# Designing a minibinder against a MarR family transcriptional regulator from Halobacteria

Target, a MarR family transcriptional regulator from Halobacteria (possibly one domain of it): MAGITDPRPPLPEWIRECYDLLCSHADPPDNGKAAVQVIEYDDATDVLLSDSELALEQRDVEYALTRLLERGYFYEVEGELRVTSPEEQC

Starting binder, a minibinder of 88 residues: SEEEIKEFIKKIIEIVKEIVKDLIEQGKNVLVEIDINNKEIDIDPDFKFTNLGKKLKDLKENQVLVIVKEGWALVIVDDRPYIVPLPQ

The predicted pose of the binder on its target:
């Protein structure tokens, strides 16, 4: 992790794991409309609920997604979560 | 071009930093909506990131969103997010 490349607030470890899992399932950037990785909000919820190692309940998933949005790791447009990254702005 | 967009963002940030300086020092998250064509700026000093999607739904192509917090800003231009560090 580069020391100056991510100015955003750090995440609790279990929420960082949620973020990493969601990024691994997010659709890659589309040359046309979507310049960044995206995942539908409902799909993100399903991914997190389905992961047996995280063993999250619905309430935990909602909390993690809320924290990720609050801290700018995702932003949501019309039910679609879009990944933000200081090192990969496209 | 990407270079032109980054240069534009730098100019926007310099202007916005001065406008919202006092609010940021109070620890607030500040949304700045910029209408390029009409040269209008609208400031929401109590913005929350969880409301970003609603603002983006109504955003027009001639508008830029800047969300400023202590230490960093998120700039959305042309439907692309740019994270800009703001050293204090």
């Amino acid at each position: 992790m580069a020391g100056i490349t991510d100015p955003r607030p750090p995440l609790p470890e279990w929420i960082r794991e949620c973020y990493d899992l969601l990024c691994s399932h997010a659709d890659p950037p589309d040359n046309g409309k979507a310049a960044v990785q995206v995942i539908e909000y409902d799909d993100a919820t399903d991914v997190l609920l389905s992961d047996s190692e995280l063993a999250l309940e619905q309430r935990d998933v909602e909390y993690a997604l809320t924290r990720l949005l609050e801290r700018g790791y995702f932003y949501e447009v019309e039910g679609e979560l879009r990944v933000t990254s200081p090192e990969e702005q496209c | 071009s990407e270079e032109e967009i980054k240069e534009f963002i730098k100019k926007i940030i310099e202007i916005v930093k001065e406008i919202v300086k006092d609010l940021i020092e109070q620890g607030k998250n500040v949304l700045v909506e910029i209408d390029i064509n009409n040269k209008e700026i609208d400031i929401d000093p109590d913005f929350k990131f969880t409301n970003l999607g609603k603002k983006l739904k109504d955003l027009k192509e001639n508008q830029v969103l800047v969300i400023v917090k202590e230490g960093w800003a998120l700039v959305i231009v042309d439907d692309r997010p740019y994270i800009v560090p703001l050293p204090q």

Every structure and every effect on binding described here was calculated from modelled interfaces; none was measured in an experiment.

## 1. G53A

Should I prioritize G53A, in helix 2 of the binder, when choosing which binders to make?

No, deprioritize it; predicted binding falls relative to the parent sequence, meaning the best version so far, which here is the starting design. The parent sequence has no reliable modelled pose on the target, and neither does the variant, so no contact can be blamed. Alanine adds only a methyl group to glycine, and perhaps there is little room for even that. G53 stays.

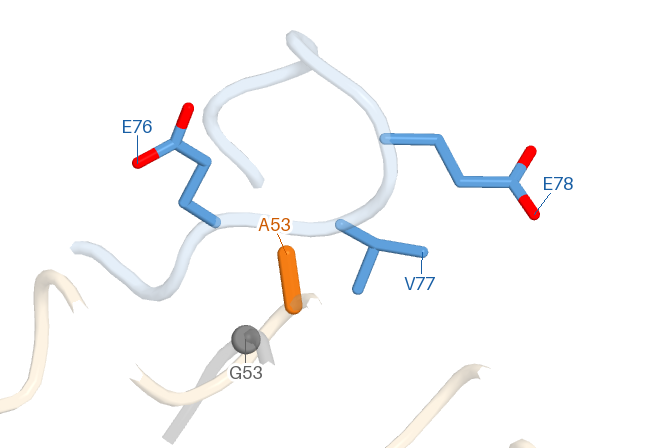
Close-up of G53A, with the old side chain in gray, the new one in orange and target residues E76, V77 and E78 in blue. These views use one predicted model apiece and draw its polar contacts as dashes; only those that persist from model to model count as bonds in the text.

## 2. T50K

Judge the T50K variant, another helix 2 substitution: does binding to the target drop?

No, it is predicted to hold steady. A short, neutral, polar side chain becomes a long, positively charged one, a sizeable change in character. The placement on the target is still uncertain before and after, so the contacts cannot say why the change is tolerated. With nothing gained, T50 is kept in the parent sequence.

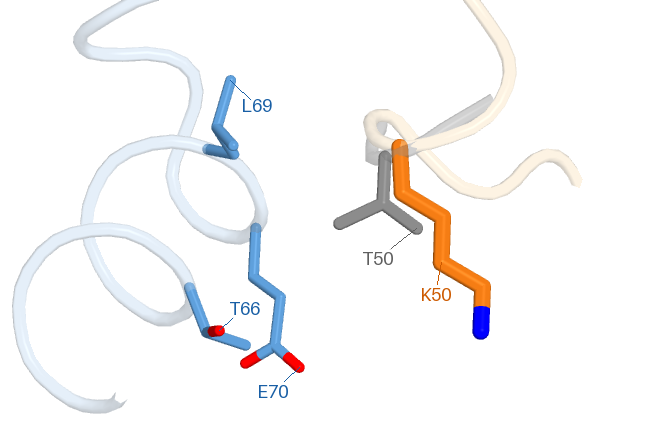
Close-up of T50K, drawn with target residues T66, L69 and E70.

## 3. F49L

Is the F49L variant, changed near the start of helix 2, predicted to bind the target more strongly?

No, it appears comparable. Leucine gives up the aromatic ring of phenylalanine but remains bulky and nonpolar, and that shared greasiness may be why little changes. This is only an inference, because neither version has a trustworthy pose to check it against. F49 remains.

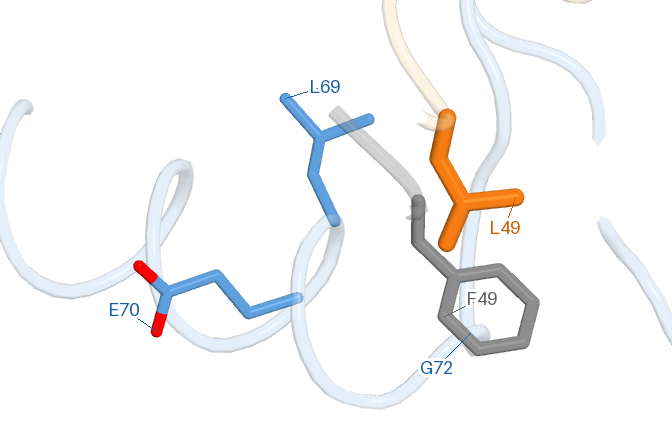
Close-up of F49L, drawn with target residues L69, E70 and G72.

## 4. R80N and P81D

Would R80N together with P81D, two neighbouring substitutions in strand 5, leave the binder binding the target any differently from the parent sequence?

Yes, more weakly, by prediction. R80N removes a positive charge and P81D adds a negative one, so this stretch of the binder becomes distinctly more acidic. That shift may be unwelcome, but the model does not settle where the strand lies on the target. Nor can the loss be assigned to one substitution, since they were made together. Both original residues stay.

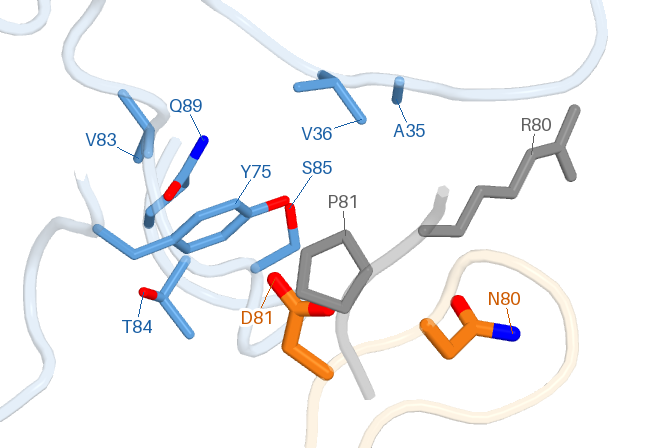
Close-up of R80N and P81D, drawn with target residues including A35, V36, Y75, T84 and S85.

## 5. L56F and P81K

Should I prioritize the pair L56F, in helix 2, and P81K, in strand 5, when choosing which binders to make?

No, deprioritize it; binding is predicted to fall. L56F swaps one nonpolar side chain for a larger, aromatic one, while P81K replaces a compact, rigid residue with a long, charged one. Either could be at fault, and without a dependable pose the two cannot be separated. The parent sequence is unchanged.

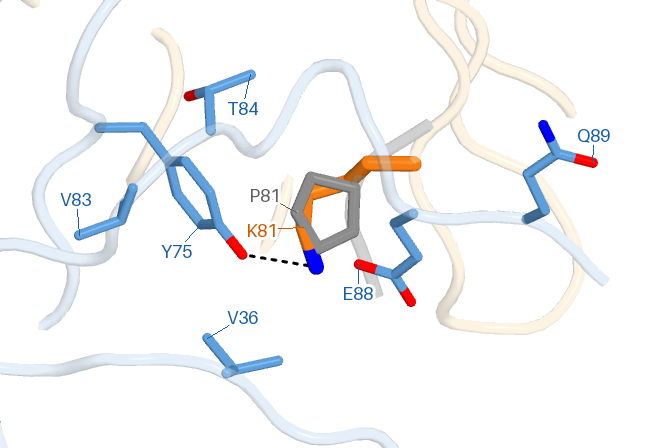
Close-up of the P81K substitution, drawn with target residues including V36, Y75, T84 and E88.

## 6. K6Q and P81G

Judge the variant carrying K6Q, in helix 1, and P81G, in strand 5: does binding to the target drop?

Yes, it is predicted to drop. K6Q removes a positive charge, and P81G exchanges the most rigid residue for the most flexible. P81 has now been replaced by an acid, a base and glycine, each time with a predicted loss. What those three share is the absence of proline, which hints that proline itself matters. A second substitution was present every time, however, so the hint is not proof, and the contacts are still unresolved. K6 and P81 both stay.

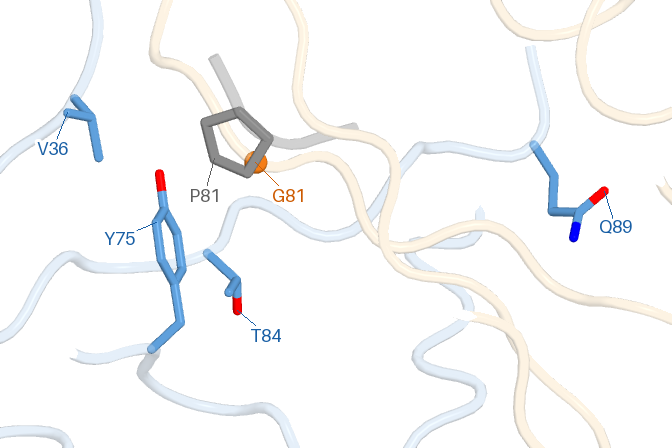
Close-up of the P81G substitution, drawn with target residues V36, Y75, T84 and Q89.

## 7. E2L

Is the E2L variant, changed at the start of helix 1, predicted to bind the target more strongly?

No, it appears comparable. The substitution trades a negative charge for a nonpolar side chain, yet the prediction barely responds. Perhaps this end of the helix contributes little, though the unsettled pose leaves that untested. E2 is kept.

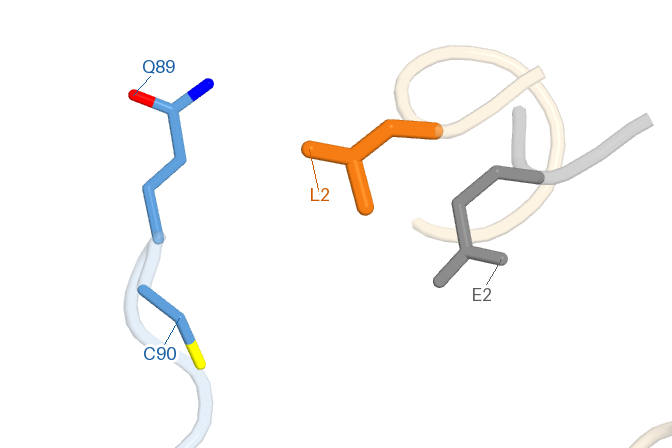
Close-up of E2L, drawn with target residues Q89 and C90.

## 8. D79A

Would D79A, in the loop just before strand 5, leave the binder binding the target any differently from the parent sequence?

Yes, more weakly, according to the prediction. Alanine removes the acidic group and leaves only a small nonpolar stub, so the charge, the polarity or the size of aspartate could be what is missed. One substitution cannot distinguish these, and no firm contacts are available to help. D79 stays.

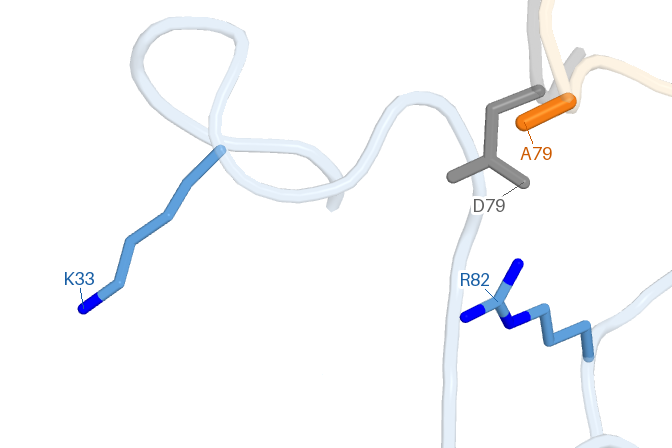
Close-up of D79A, drawn with target residues K33 and R82.

## 9. L56V

Should I prioritize L56V, in helix 2, when choosing which binders to make?

Yes, prioritize it; predicted binding rises. This variant also has a confident modelled pose, in which V56 of the binder rests against Y75 and V77 of the target. The parent sequence offered no such pose, so the earlier contacts of L56 are unknown. Valine is nonpolar like leucine but smaller, and a compact greasy side chain plausibly suits these two target residues. The larger phenylalanine tried here fared worse, which is consistent, although it came with P81K. L56V is carried forward into the parent sequence.

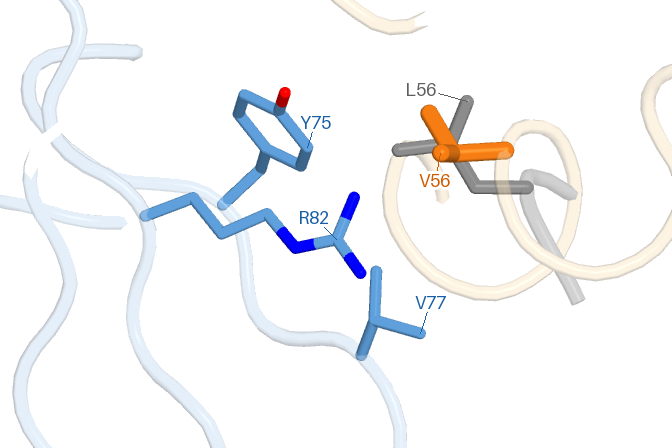
Close-up of L56V, drawn with target residues Y75, V77 and R82.

## 10. D79T

Judge the D79T variant, a second substitution at this loop position: does binding to the target drop?

Yes, it is predicted to drop. In the parent sequence D79 only grazes A34, V36 and Y75 of the target; T79 grazes V36 and Y75 and no longer reaches A34. Two contacts elsewhere also vanish: F49 of the binder leaves R71, and P81 leaves Y75. Threonine keeps some polarity but not the negative charge, and alanine lacked the charge too, so the acid itself may be what this position needs. No charged partner appears among its contacts, so its role could be indirect. D79 stays.

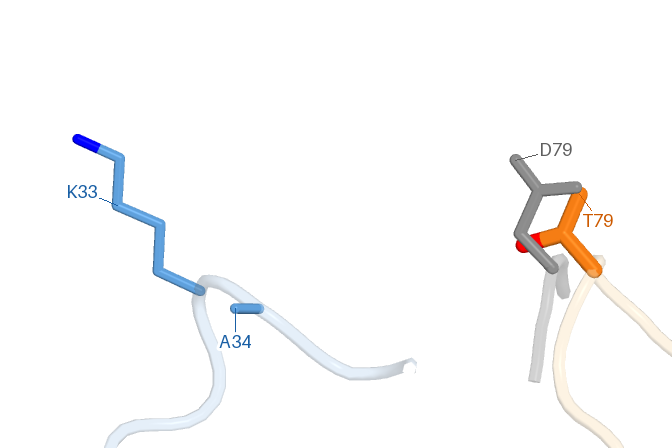
Close-up of D79T, drawn with target residues K33 and A34.

## 11. K69Q

Is the K69Q variant, changed in strand 3, predicted to bind the target more strongly?

Yes, it appears to bind much more strongly. Yet neither K69 nor Q69 keeps any lasting contact with the target, so the interface does not explain the size of this gain. The substitution replaces a positive charge with a neutral polar group, and any benefit presumably arrives indirectly. The lesson is that a position away from the contact surface can still matter. K69Q joins L56V in the parent sequence.

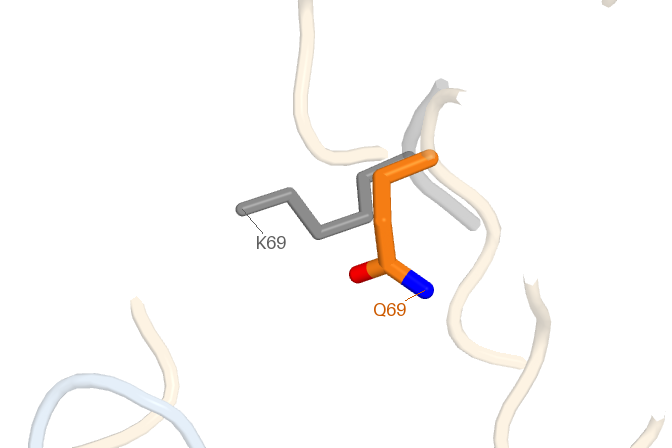
Close-up of K69Q, where no target residue lies close enough to be drawn.

## 12. I83V

Would I83V, in strand 5, leave the binder binding the target any differently from the parent sequence?

No, essentially no differently, by prediction. I83 lies against P7, R8, T84, S85 and P86 of the target, and V83 touches the same five residues. The two side chains are both nonpolar and branched, differing by a single carbon, which fits an unchanged result. I83 is retained for now.

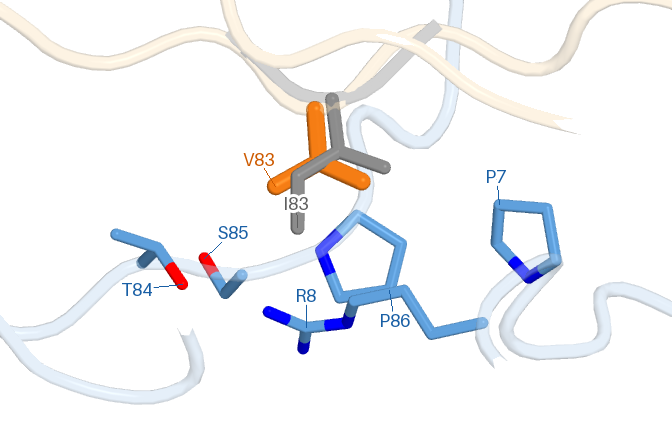
Close-up of I83V, drawn with target residues P7, R8, T84, S85 and P86.

## 13. K6R

Should I prioritize K6R, in helix 1, when choosing which binders to make?

No particular reason; predicted binding is unchanged. K6 of the binder forms a salt bridge with E87 of the target, whereas R6, though also positively charged, makes no lasting contact there. Losing the bridge at no visible cost suggests that it adds little to the predicted binding. K6 stays.

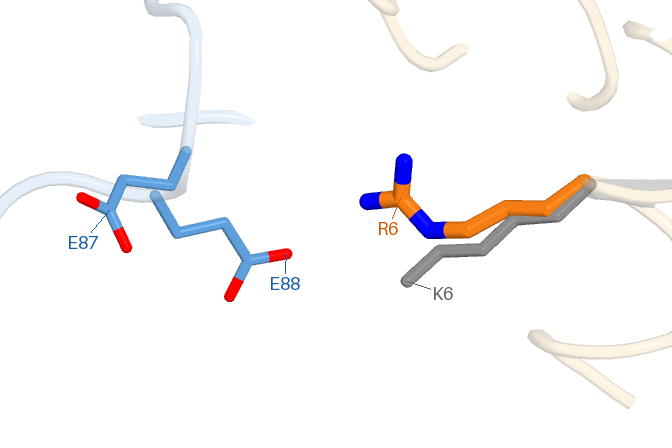
Close-up of K6R, drawn with target residues E87 and E88.

## 14. L59M and I83V

Judge the variant combining L59M, in the loop after helix 2, with I83V, in strand 5: does binding to the target drop?

No, it is predicted to climb. V83 keeps all five of the target contacts that I83 had. Because I83V alone made no difference in this same parent sequence, the gain seems to depend on M59, either by itself or in combination with V83. Neither L59 nor M59 settles against the target, however, so the contacts do not show how. The one new contact, E2 of the binder near E88 of the target, brings two negative charges together and is an unlikely source of improvement. Both substitutions are carried forward.

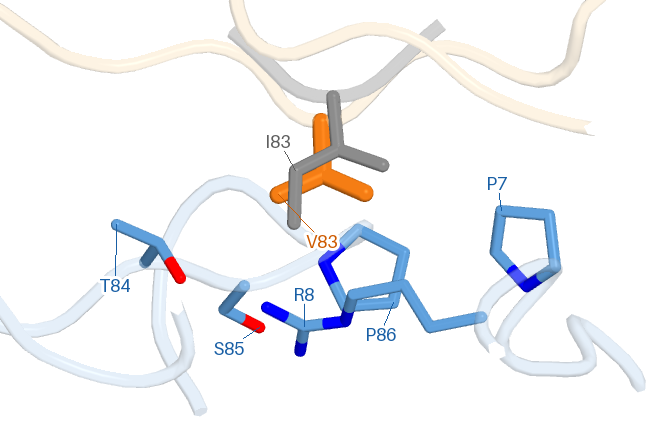
Close-up of the I83V substitution made alongside L59M, drawn with target residues P7, R8, T84, S85 and P86.

## 15. L52E

Is the L52E variant, changed in helix 2, predicted to bind the target more strongly?

No, it appears to bind far more weakly. L52 lies against Y75 of the target, and E52 still touches it, so the contact survives while its character changes. A negative charge is probably a poor replacement for a greasy side chain beside that aromatic ring. The surroundings shift as well: W72 of the binder picks up P9, R71 and G72, while F49 loses R71, L74 loses T84, and E2 moves away from E88. The extra tryptophan contacts evidently do not compensate. L52 stays.

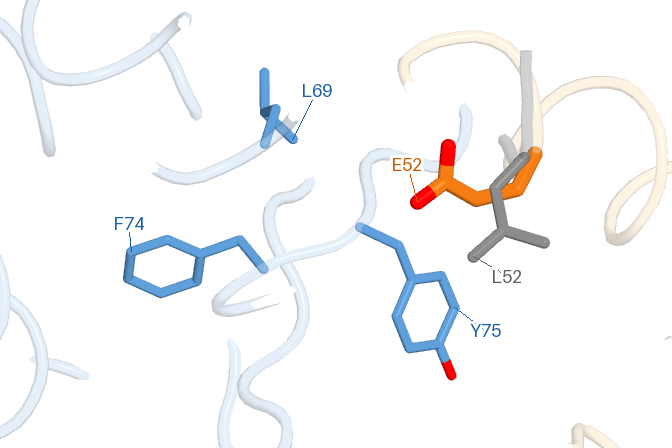
Close-up of L52E, drawn with target residues L69, F74 and Y75.

## 16. K57Y and V83I

Would K57Y, in helix 2, together with V83I, in strand 5, leave the binder binding the target any differently from the parent sequence?

Yes, more weakly, by prediction. K57 lies along E78 of the target and forms a salt bridge with it; Y57 touches V77 and E78 but cannot supply the positive charge. I83 keeps P7, R8, S85 and P86 but loses T84. Valine and isoleucine were interchangeable here in an earlier parent sequence, so the lost salt bridge is the likelier cause, though the pair was never split. K57 and V83 stay.

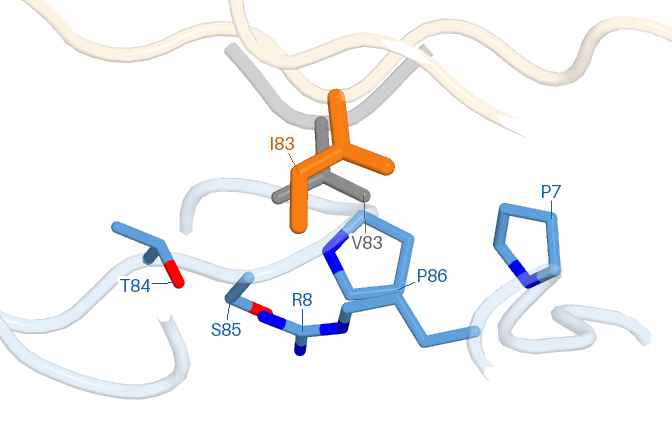
Close-up of the V83I substitution, drawn with target residues P7, R8, T84, S85 and P86.

## The best design overall

The best design is the starting binder with L56V, L59M, K69Q and I83V, and it is predicted to bind far more strongly than the start.

Best binder sequence: SEEEIKEFIKKIIEIVKEIVKDLIEQGKNVLVEIDINNKEIDIDPDFKFTNLGKKVKDMKENQVLVIVQEGWALVIVDDRPYVVPLPQ

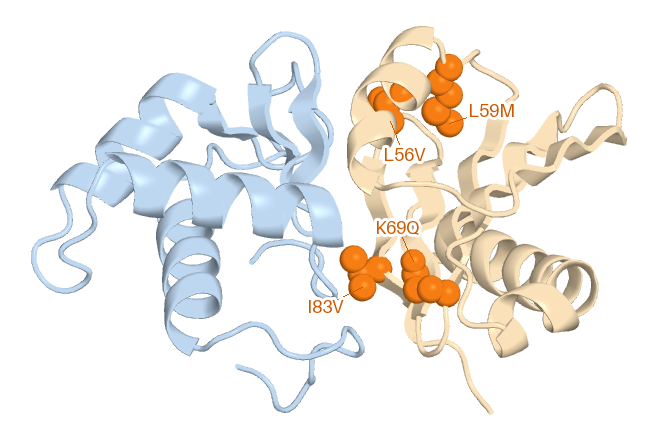
The whole final complex, with the target in pale blue, the binder in pale orange and the side chains that differ from the start as orange spheres.

## What this target wants from a binder

The predictions favor a mostly nonpolar surface from helix 2 and strands 4 and 5 of the binder, with charge placed sparingly. In helix 2, L52 and V56 meet Y75 of the target, and V56 also reaches V77. Position 52 should stay greasy and not become acidic, while position 56 favors a compact nonpolar side chain. K57 faces E78, where a positive charge looks worth keeping. F49 covers E70, R71 and G72, and T50 touches E70, but substitutions at both were tolerated before a confident pose existed.

In strand 4, W72 covers P7 and R8, L74 meets T84, and I76 meets Y75; none of these three was varied. In strand 5, V83 fills a site formed by P7, R8, T84, S85 and P86, where either valine or isoleucine seems acceptable. P81 touches V36, Y75 and T84, and is best left as proline, though every test of it included a second substitution. R80 lies against A35 and E88, and P85 against P7.

Some positions matter without a clear contact to explain it. The predictions favor keeping the acid at D79 and the glycine at G53, and choosing glutamine at 69. Methionine at 59 looks helpful, but was only tested alongside I83V. At the edge, the salt bridge from K6 seems dispensable, and E2 sits awkwardly near the like-charged E88, although removing its charge in the starting design brought no predicted gain.